Mutations in a minibinder for the Ruminococcus abasic site processing protein

The target is the abasic site processing protein from Ruminococcus.

Target sequence: MTDSWYRRRCVIPASWYYEWGYPVYDDDSRSITEHRNTKKVKFAIQTEGSDITYIAGLYRYEEHDGMQVPMFSVLTREAAGTVKDIHDRMPVILDKDNILEWIRPNGDPSAIVEKALSNMVFERAVDYPRFPPETITA

Starting binder sequence: DDDIEVDSLPSKEMKEAASLVEKAANELLNGKSKRKEKRSKNQRVEAEKEDDYIKIRVYMVSPKYGVMGLYFPIPIDN

Computed backbone of the complex, before any changes:
Amino acid sequence: MTDSWYRRRCVIPASWYYEWGYPVYDDDSRSITEHRNTKKVKFAIQTEGSDITYIAGLYRYEEHDGMQVPMFSVLTREAAGTVKDIHDRMPVILDKDNILEWIRPNGDPSAIVEKALSNMVFERAVDYPRFPPETITA
Amino acid sequence: DDDIEVDSLPSKEMKEAASLVEKAANELLNGKSKRKEKRSKNQRVEAEKEDDYIKIRVYMVSPKYGVMGLYFPIPIDN
């Protein structure tokens, strides 16, 4: 792991995230194992029971045109829980109670990642992401 | 040996956000206010000075993550 893992952790609160996966048919689970004639569809995925999905991230400074610019990255892991039905990877999702320890300079990031959430809910996405000023700005 | 991987966010939105963050943070460090807010068309940055760091909150629209925020500290050398 890089210097950012030890010194520059951040949290990315999101309304949800998108992932492409094969559809799950309501009346035929065999369709999941036979993808030849289907297209991936977009799912919106979020933490069960929460209006905010907290994604673990890192940041670092890079020089661009003589300026130091912070660049941000998402941590990913092998999918767990319900997400395994959609895709083989997922973001590292944090419990809100672990955010302060995650960003604290002397925190234990490995211990927090081991507590990552996998109880996600998902639905087929409507492709109109918009800026909901009251939800985010509040 | 761990399964943790790092996936960079799109650089265009990040560079725009970084400009707002630097402006807000520099104004806090050079002024007397405890809080600053900066805005652009698609982004909002809130900065709040703490004892040992500046708490940054960035809000933006993302094609991958819907409406999202970036929450991170900037350490203060005091």

All structures and outcomes here are a model's predictions, and none was measured in an experiment.

1. The starting design, which is the first baseline, has no reliable position on the target, so its contacts are unknown. What does D7E, in the binder's first strand, do? Result: It is expected to make little difference, and the baseline stays. The longer acidic side chain leaves the placement uncertain.

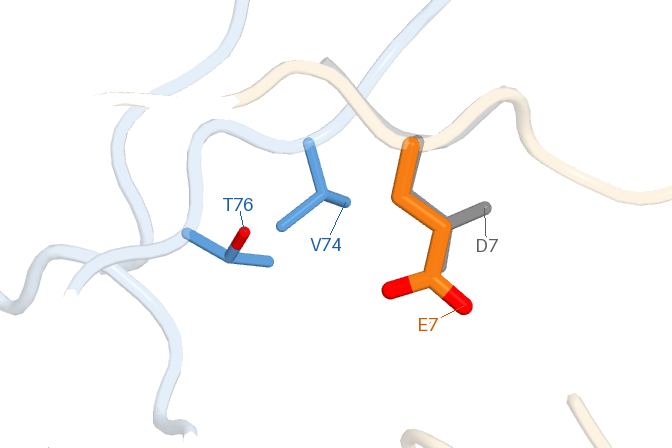
Binder mutation D7E, with the old side chain in gray, the new one in orange, and target Val74 and Thr76 in blue. These views use one predicted model apiece and draw its polar contacts as dashes; some don't hold up in repeat predictions, and the text doesn't count them.

2. Binder Glu5, in the same strand, has no assignable partner. What happens when E5M replaces its charge with a flexible hydrophobic side chain? Result: Predicted binding is about the same, and the baseline is kept. The model still cannot place the binder with confidence.

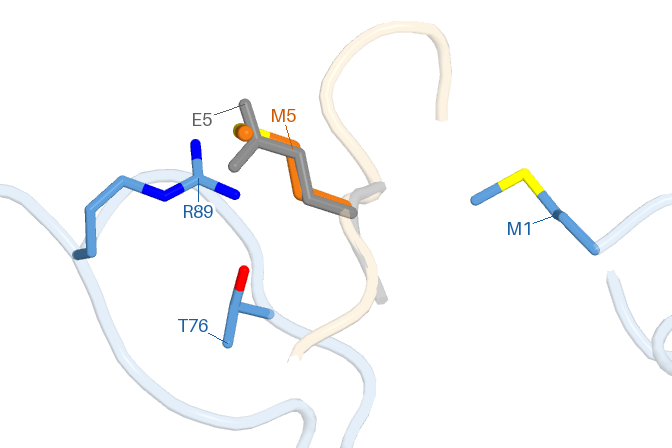
E5M with target Met1, Thr76 and Arg89.

3. E5R reverses the charge at binder position 5, and I74V shortens a side chain in the fifth strand, neither having known contacts. How does the pair fare? Result: By the model, this variant is about as likely to bind as the baseline. No dependable interface appears, and neither mutation is retained.

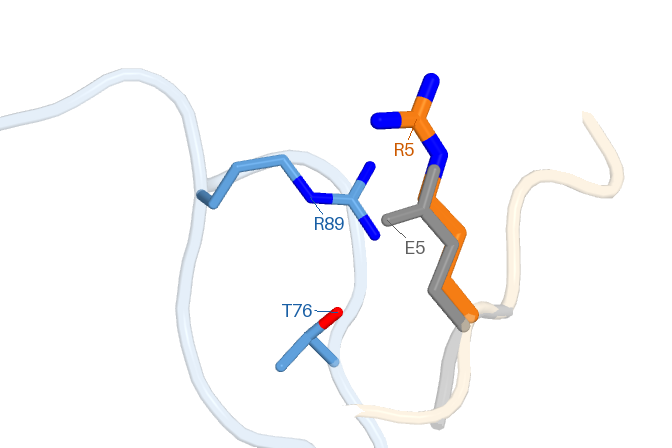
E5R with target Thr76 and Arg89.

4. E5L, together with M14L and E22A in the binder's first helix, removes acidic groups and swaps methionine for leucine, all at sites without defined partners. What follows? Result: The set is predicted to be harmless but no help, and it is dropped. Docking remains unresolved.

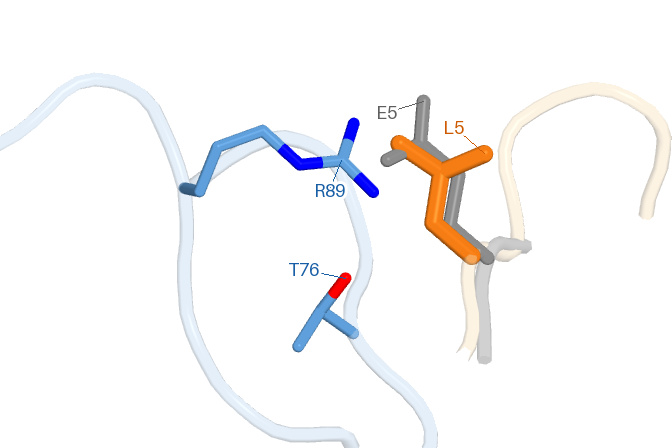
E5L with target Thr76 and Arg89.

5. Binder Asp7 and Met14 have no established contacts. What comes of combining D7V, which brings in a residue well suited to strands, with M14L? Result: No real change in binding is expected. The binder's position is still in doubt, and the baseline stands.

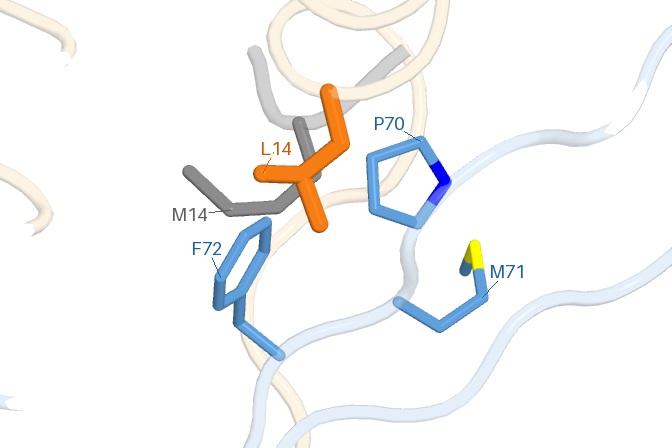
M14L with target Pro70, Met71 and Phe72.

6. R44P puts proline in the binder's third strand, replacing an arginine with no known target partner. What is the effect? Result: The mutation is predicted to be roughly neutral and is not kept. Proline often disrupts strands, but with neither design reliably docked, this says little about the site's tolerance.

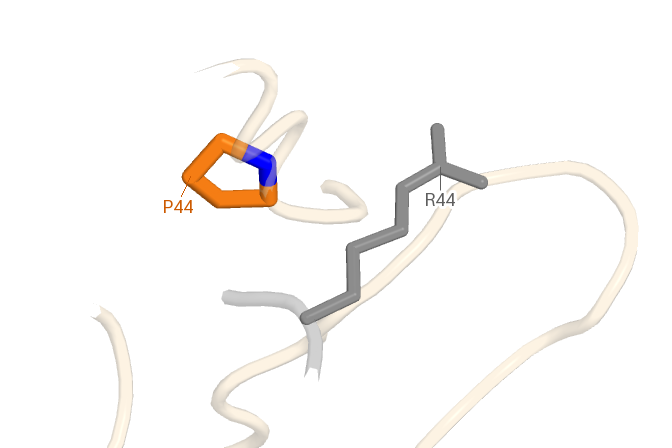
R44P, with the old binder overlaid on the new pose and no target residue near enough to draw.

7. D7E, M14N and V67R alter the binder's first strand, first helix and fifth strand, again where contacts are undefined. How does this combination do? Result: It is predicted to improve binding and becomes the baseline. The binder now docks in a defined way. Its Glu7 and Arg67 form backbone-to-backbone hydrogen bonds with target Val74 and Ser15, respectively. Arg67 also lies against target Phe131 and Ile136 and hydrogen-bonds to Thr135, while binder Asn14 rests on target Met71 and Phe72. Arginine's long stem and polar tip plausibly suit that mixed surface, but no mutation can be credited individually. D7E alone was not enough in variant 1.

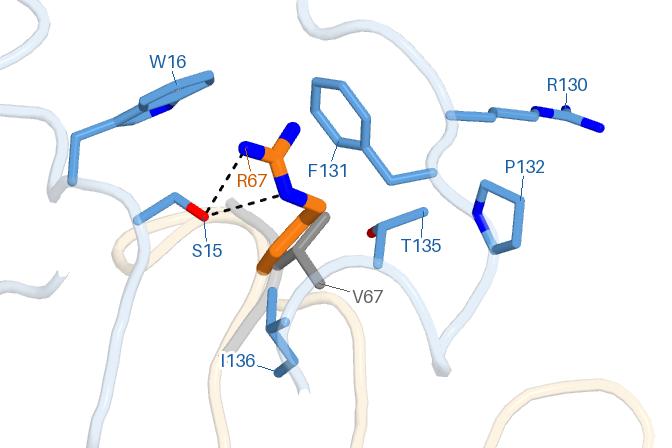
V67R with target residues including Ser15, Phe131, Thr135 and Ile136.

8. Tyr65, in a binder loop, sits against target Tyr17, Ile55 and Val74. What does Y65V do? Result: It is expected to hurt and is rejected. The model no longer finds a trustworthy placement. Valine is probably too short to cover the hydrophobic patch that the aromatic ring spans.

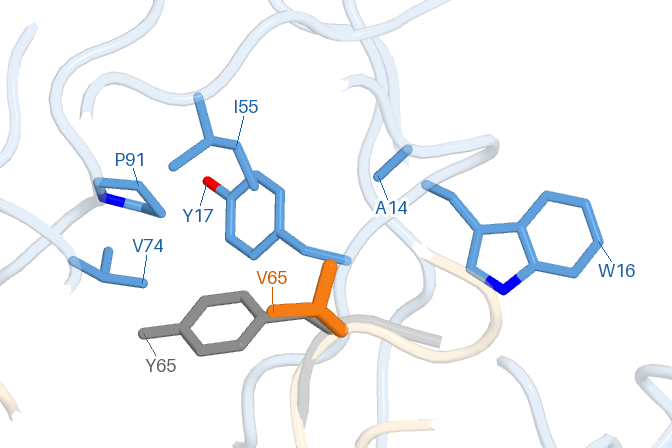
Y65V with target residues including Tyr17, Ile55 and Val74.

9. Binder Pro73, in the fifth strand, hydrogen-bonds through its backbone to target Tyr59. What happens with P73L? Result: The variant is far more likely to bind, by the model, and is the new baseline. Leu73 keeps that bond and adds contact with target Ile103. Binder Tyr71 shifts from target Pro13 to Ile99 and Ile103, and binder Ser8 gains a hydrogen bond to target Ser73. Leucine's shape appears to fit this hydrophobic face of a target helix, and removing proline may also let the strand settle better.

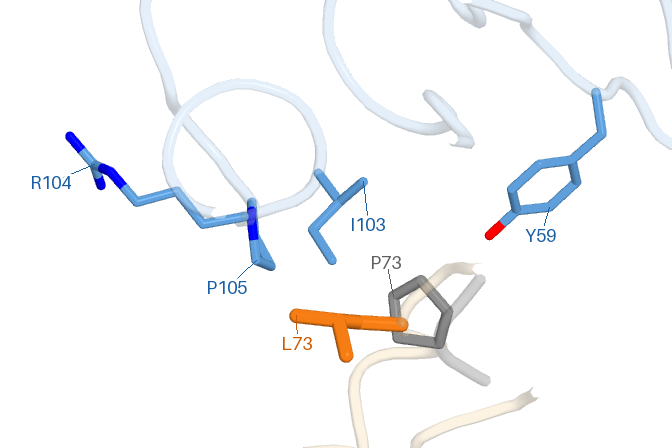
P73L with target Tyr59, Ile103, Arg104 and Pro105.

10. Binder Arg57, in the fourth strand, only grazes target Ala138, while binder Gly69, in the fifth, pairs its backbone with target Pro13. How do R57M and G69Y fare together? Result: They are predicted to impair binding severely and are discarded. Met57 brushes target Ile136, and Tyr69 keeps the backbone bond while pressing its ring against Pro13. The added bulk may crowd the paired strands, though this variant cannot separate the mutations.

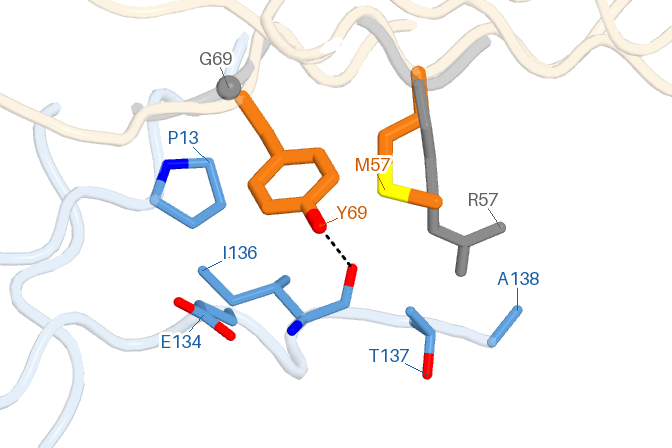
G69Y and R57M with target residues including Pro13, Ile136 and Ala138.

11. Binder loop residue Asp3 touches target Arg77 and the like-charged Glu78, bonds to the Glu78 backbone, and holds target Arg89 by a salt bridge and a backbone hydrogen bond. Binder Arg57 skims target Ala138, and binder Phe72 nestles against target Cys10, Tyr59 and Phe72. What do D3E, R57E and F72I do? Result: The combination is predicted to be harmful, so the baseline stays. Glu3 retains only the backbone bond to Arg89, Glu57 has no lasting contact, and Ile72 keeps the phenylalanine's partners. Nearby contacts rearrange: binder Leu70 gains target Cys10, for example, while binder Met68 loses target Ile12. The lost salt bridge is one plausible cause, since glutamate may be too long for the site.

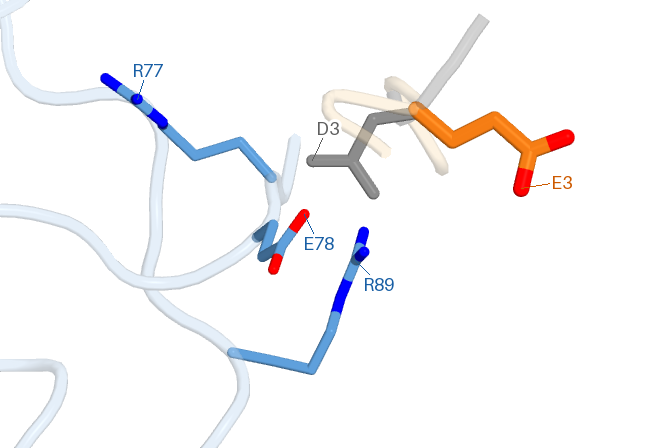
D3E with target Arg77, Glu78 and Arg89.

12. Binder Lys64, in a loop, pairs backbones with target Tyr18 and forms a salt bridge with target Glu19. Binder Leu73 bonds to target Tyr59 and touches Ile103. What is the effect of K64S with L73Y? Result: By the model, binding becomes much less likely, and the pair is dropped. Ser64 keeps the backbone bond but loses the salt bridge. Tyr73 retains both of leucine's partners, yet binder Tyr71 leaves target Ile99 and Ile103 and returns to Pro13. The missing charge, the bulkier ring or both could be responsible.

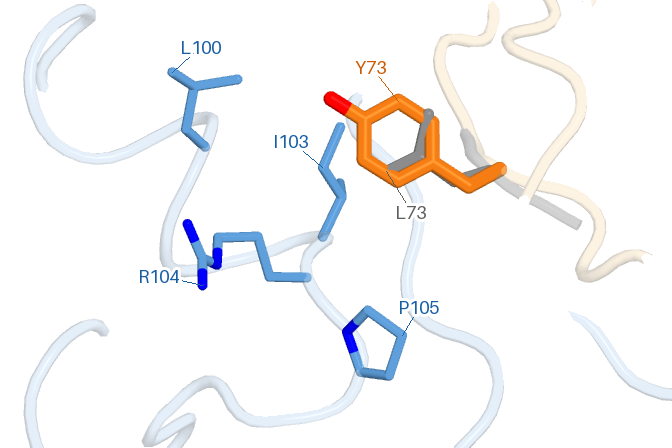
L73Y with target Leu100, Ile103, Arg104 and Pro105.

13. Binder Glu7 pairs backbones with target Val74, Ala18 in the binder's first helix meets target Val69 and Pro70, and binder Phe72 contacts target Cys10, Tyr59 and Phe72. What comes of E7S, A18L and F72K? Result: They are expected to hurt greatly and are not kept. The binder loses its defined position, so no new contacts can be read. Lysine in a hydrophobic site is a likely cost, and leucine may crowd position 18, but neither is tested alone.

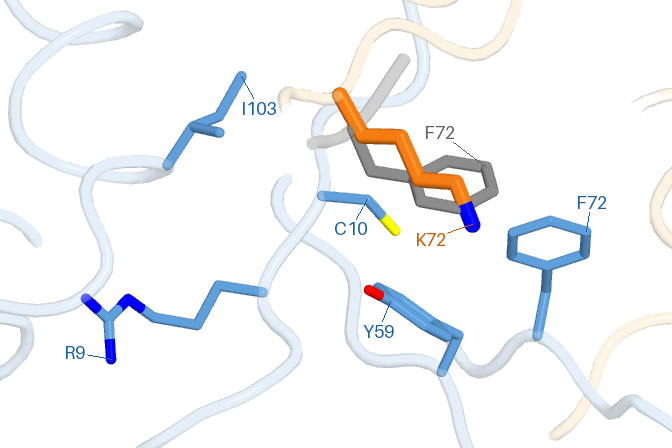
F72K with target residues including Cys10, Tyr59 and Phe72.

14. Binder Gly69 meets target Pro13 through a hydrogen bond between backbones. What does G69M do? Result: It is predicted to be very harmful, and the baseline is unchanged. Met69 preserves the bond and adds side-chain contact with Pro13, as tyrosine did in variant 10. With the mutation isolated here, the likely lesson is that this site has little room for bulk or needs glycine's backbone freedom. Added contact need not mean a better fit.

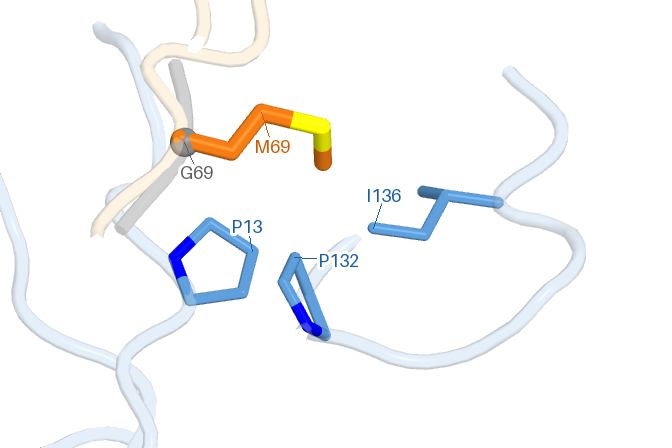
G69M with target Pro13, Pro132 and Ile136.

15. Binder Glu5 pairs backbones with target Thr76 and lies along target Arg89, forming a salt bridge. Binder Leu73 contacts target Tyr59 and Ile103. How do E5Y and L73I fare? Result: A large impairment of binding is predicted, and both are set aside. Tyr5 keeps the backbone bond and the packing but not the salt bridge, and binder Asp3 lets go of target Arg77 and Glu78. Ile73 still bonds to Tyr59 but touches target Pro105 in place of Ile103. Either the lost charge pairing or isoleucine's different branching may account for this.

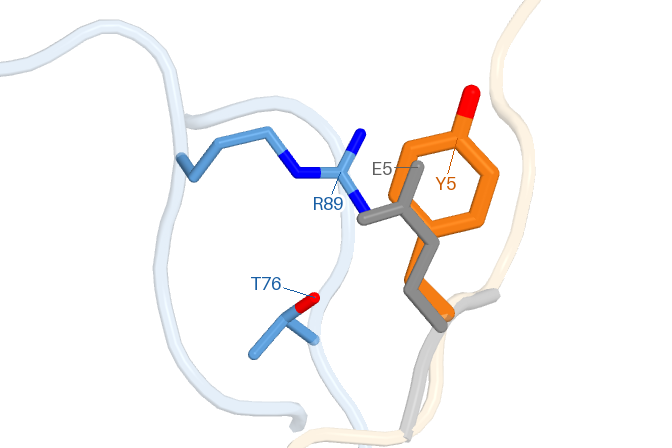
E5Y with target Thr76 and Arg89.

16. Binder Glu7 pairs backbones with target Val74. Binder Asn14 rests on target Met71 and Phe72 and, in this baseline, hydrogen-bonds to the latter's backbone. What happens with E7L and N14M? Result: The variant is far less likely to bind, by the model, and is rejected. Leu7 keeps the backbone pairing, and Met14 keeps the packing without the hydrogen bond. Elsewhere, binder Val6 gains target Ser73, and binder Phe72 loses target Cys10. Asparagine's amide may help anchor the helix, although E7L could share the blame.

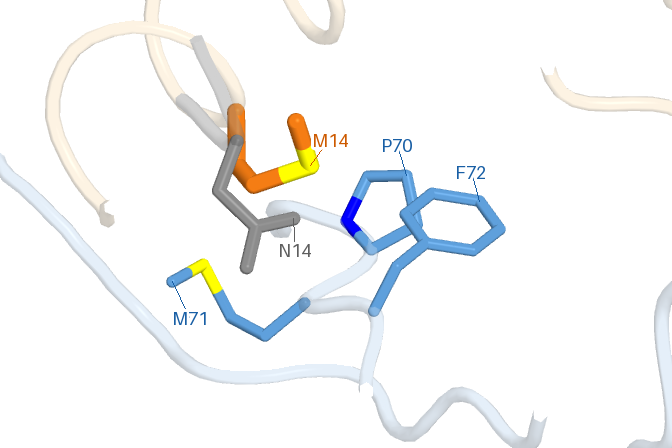
N14M with target Pro70, Met71 and Phe72.

17. In the binder's first helix, Ala18 lies against target Val69 and Pro70, and binder Glu22 just reaches target Gln68. What do A18G and E22M do? Result: They are expected to help, and the variant becomes the baseline. Gly18 makes only light contact with target Val69, Pro70 and Phe72, while Met22 settles on Pro70. Binder Lys15 gains contact with target His64 and Met71 and a salt bridge with Asp65, though binder Asp3 loses target Arg77. Glycine may let the helix sit closer while methionine supplies hydrophobic contact, but their contributions are not separated.

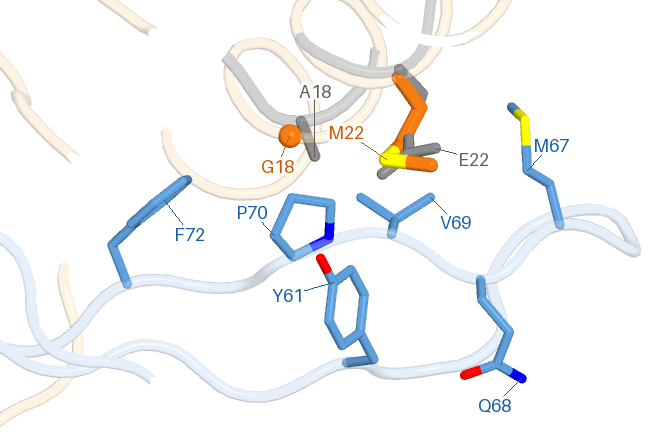
E22M and A18G with target residues including Gln68, Val69, Pro70 and Phe72.

The best design overall is variant 17, which carries D7E, M14N, A18G, E22M, V67R and P73L. By the model, it is far more likely to bind than the starting design, and its interface is predicted with confidence.

Final binder sequence: DDDIEVESLPSKENKEAGSLVMKAANELLNGKSKRKEKRSKNQRVEAEKEDDYIKIRVYMVSPKYGRMGLYFLIPIDN

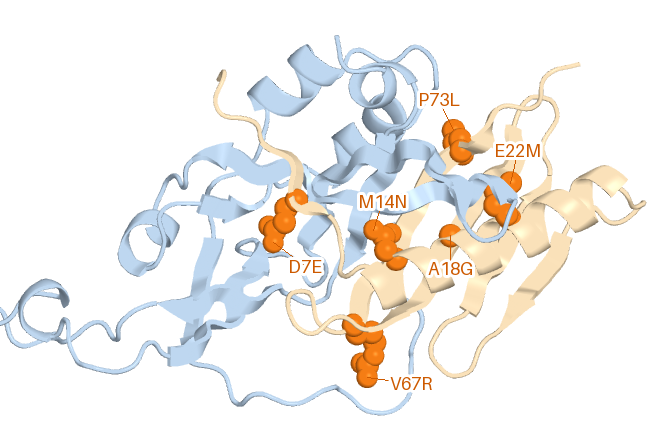
The whole final complex, with the target in pale blue, the binder in pale orange and the side chains that differ from the start as orange spheres.

The predictions favor a binder that pairs backbones with this target along two stretches. Binder positions 5, 7 and 9 meet target Thr76, Val74 and Phe72, while binder positions 64, 67, 69 and 71 meet target Tyr18, Ser15, Pro13 and Val11. On that framework, single mutations give the clearest side-chain preferences: tyrosine over valine at binder position 65, glycine over methionine at 69, and leucine over proline at 73, beside target Ile103.

Evidence from combined mutations is less certain. It favors binder Asp3 and Glu5 opposite target Arg89, binder Lys64 opposite target Glu19, and a long, polar-tipped residue at binder position 67. It also points to a hydrophobic ring at binder position 72 and, in the binder's helix, a hydrogen-bonding Asn14, a very small residue at 18 and a hydrophobic one at 22.

The predictions argue against adding bulk at binder position 69 or shrinking Tyr65. More tentatively, they discourage a charge at binder position 72, tyrosine or isoleucine at 73, and any mutation that gives up the salt bridges to target Arg89 and Glu19.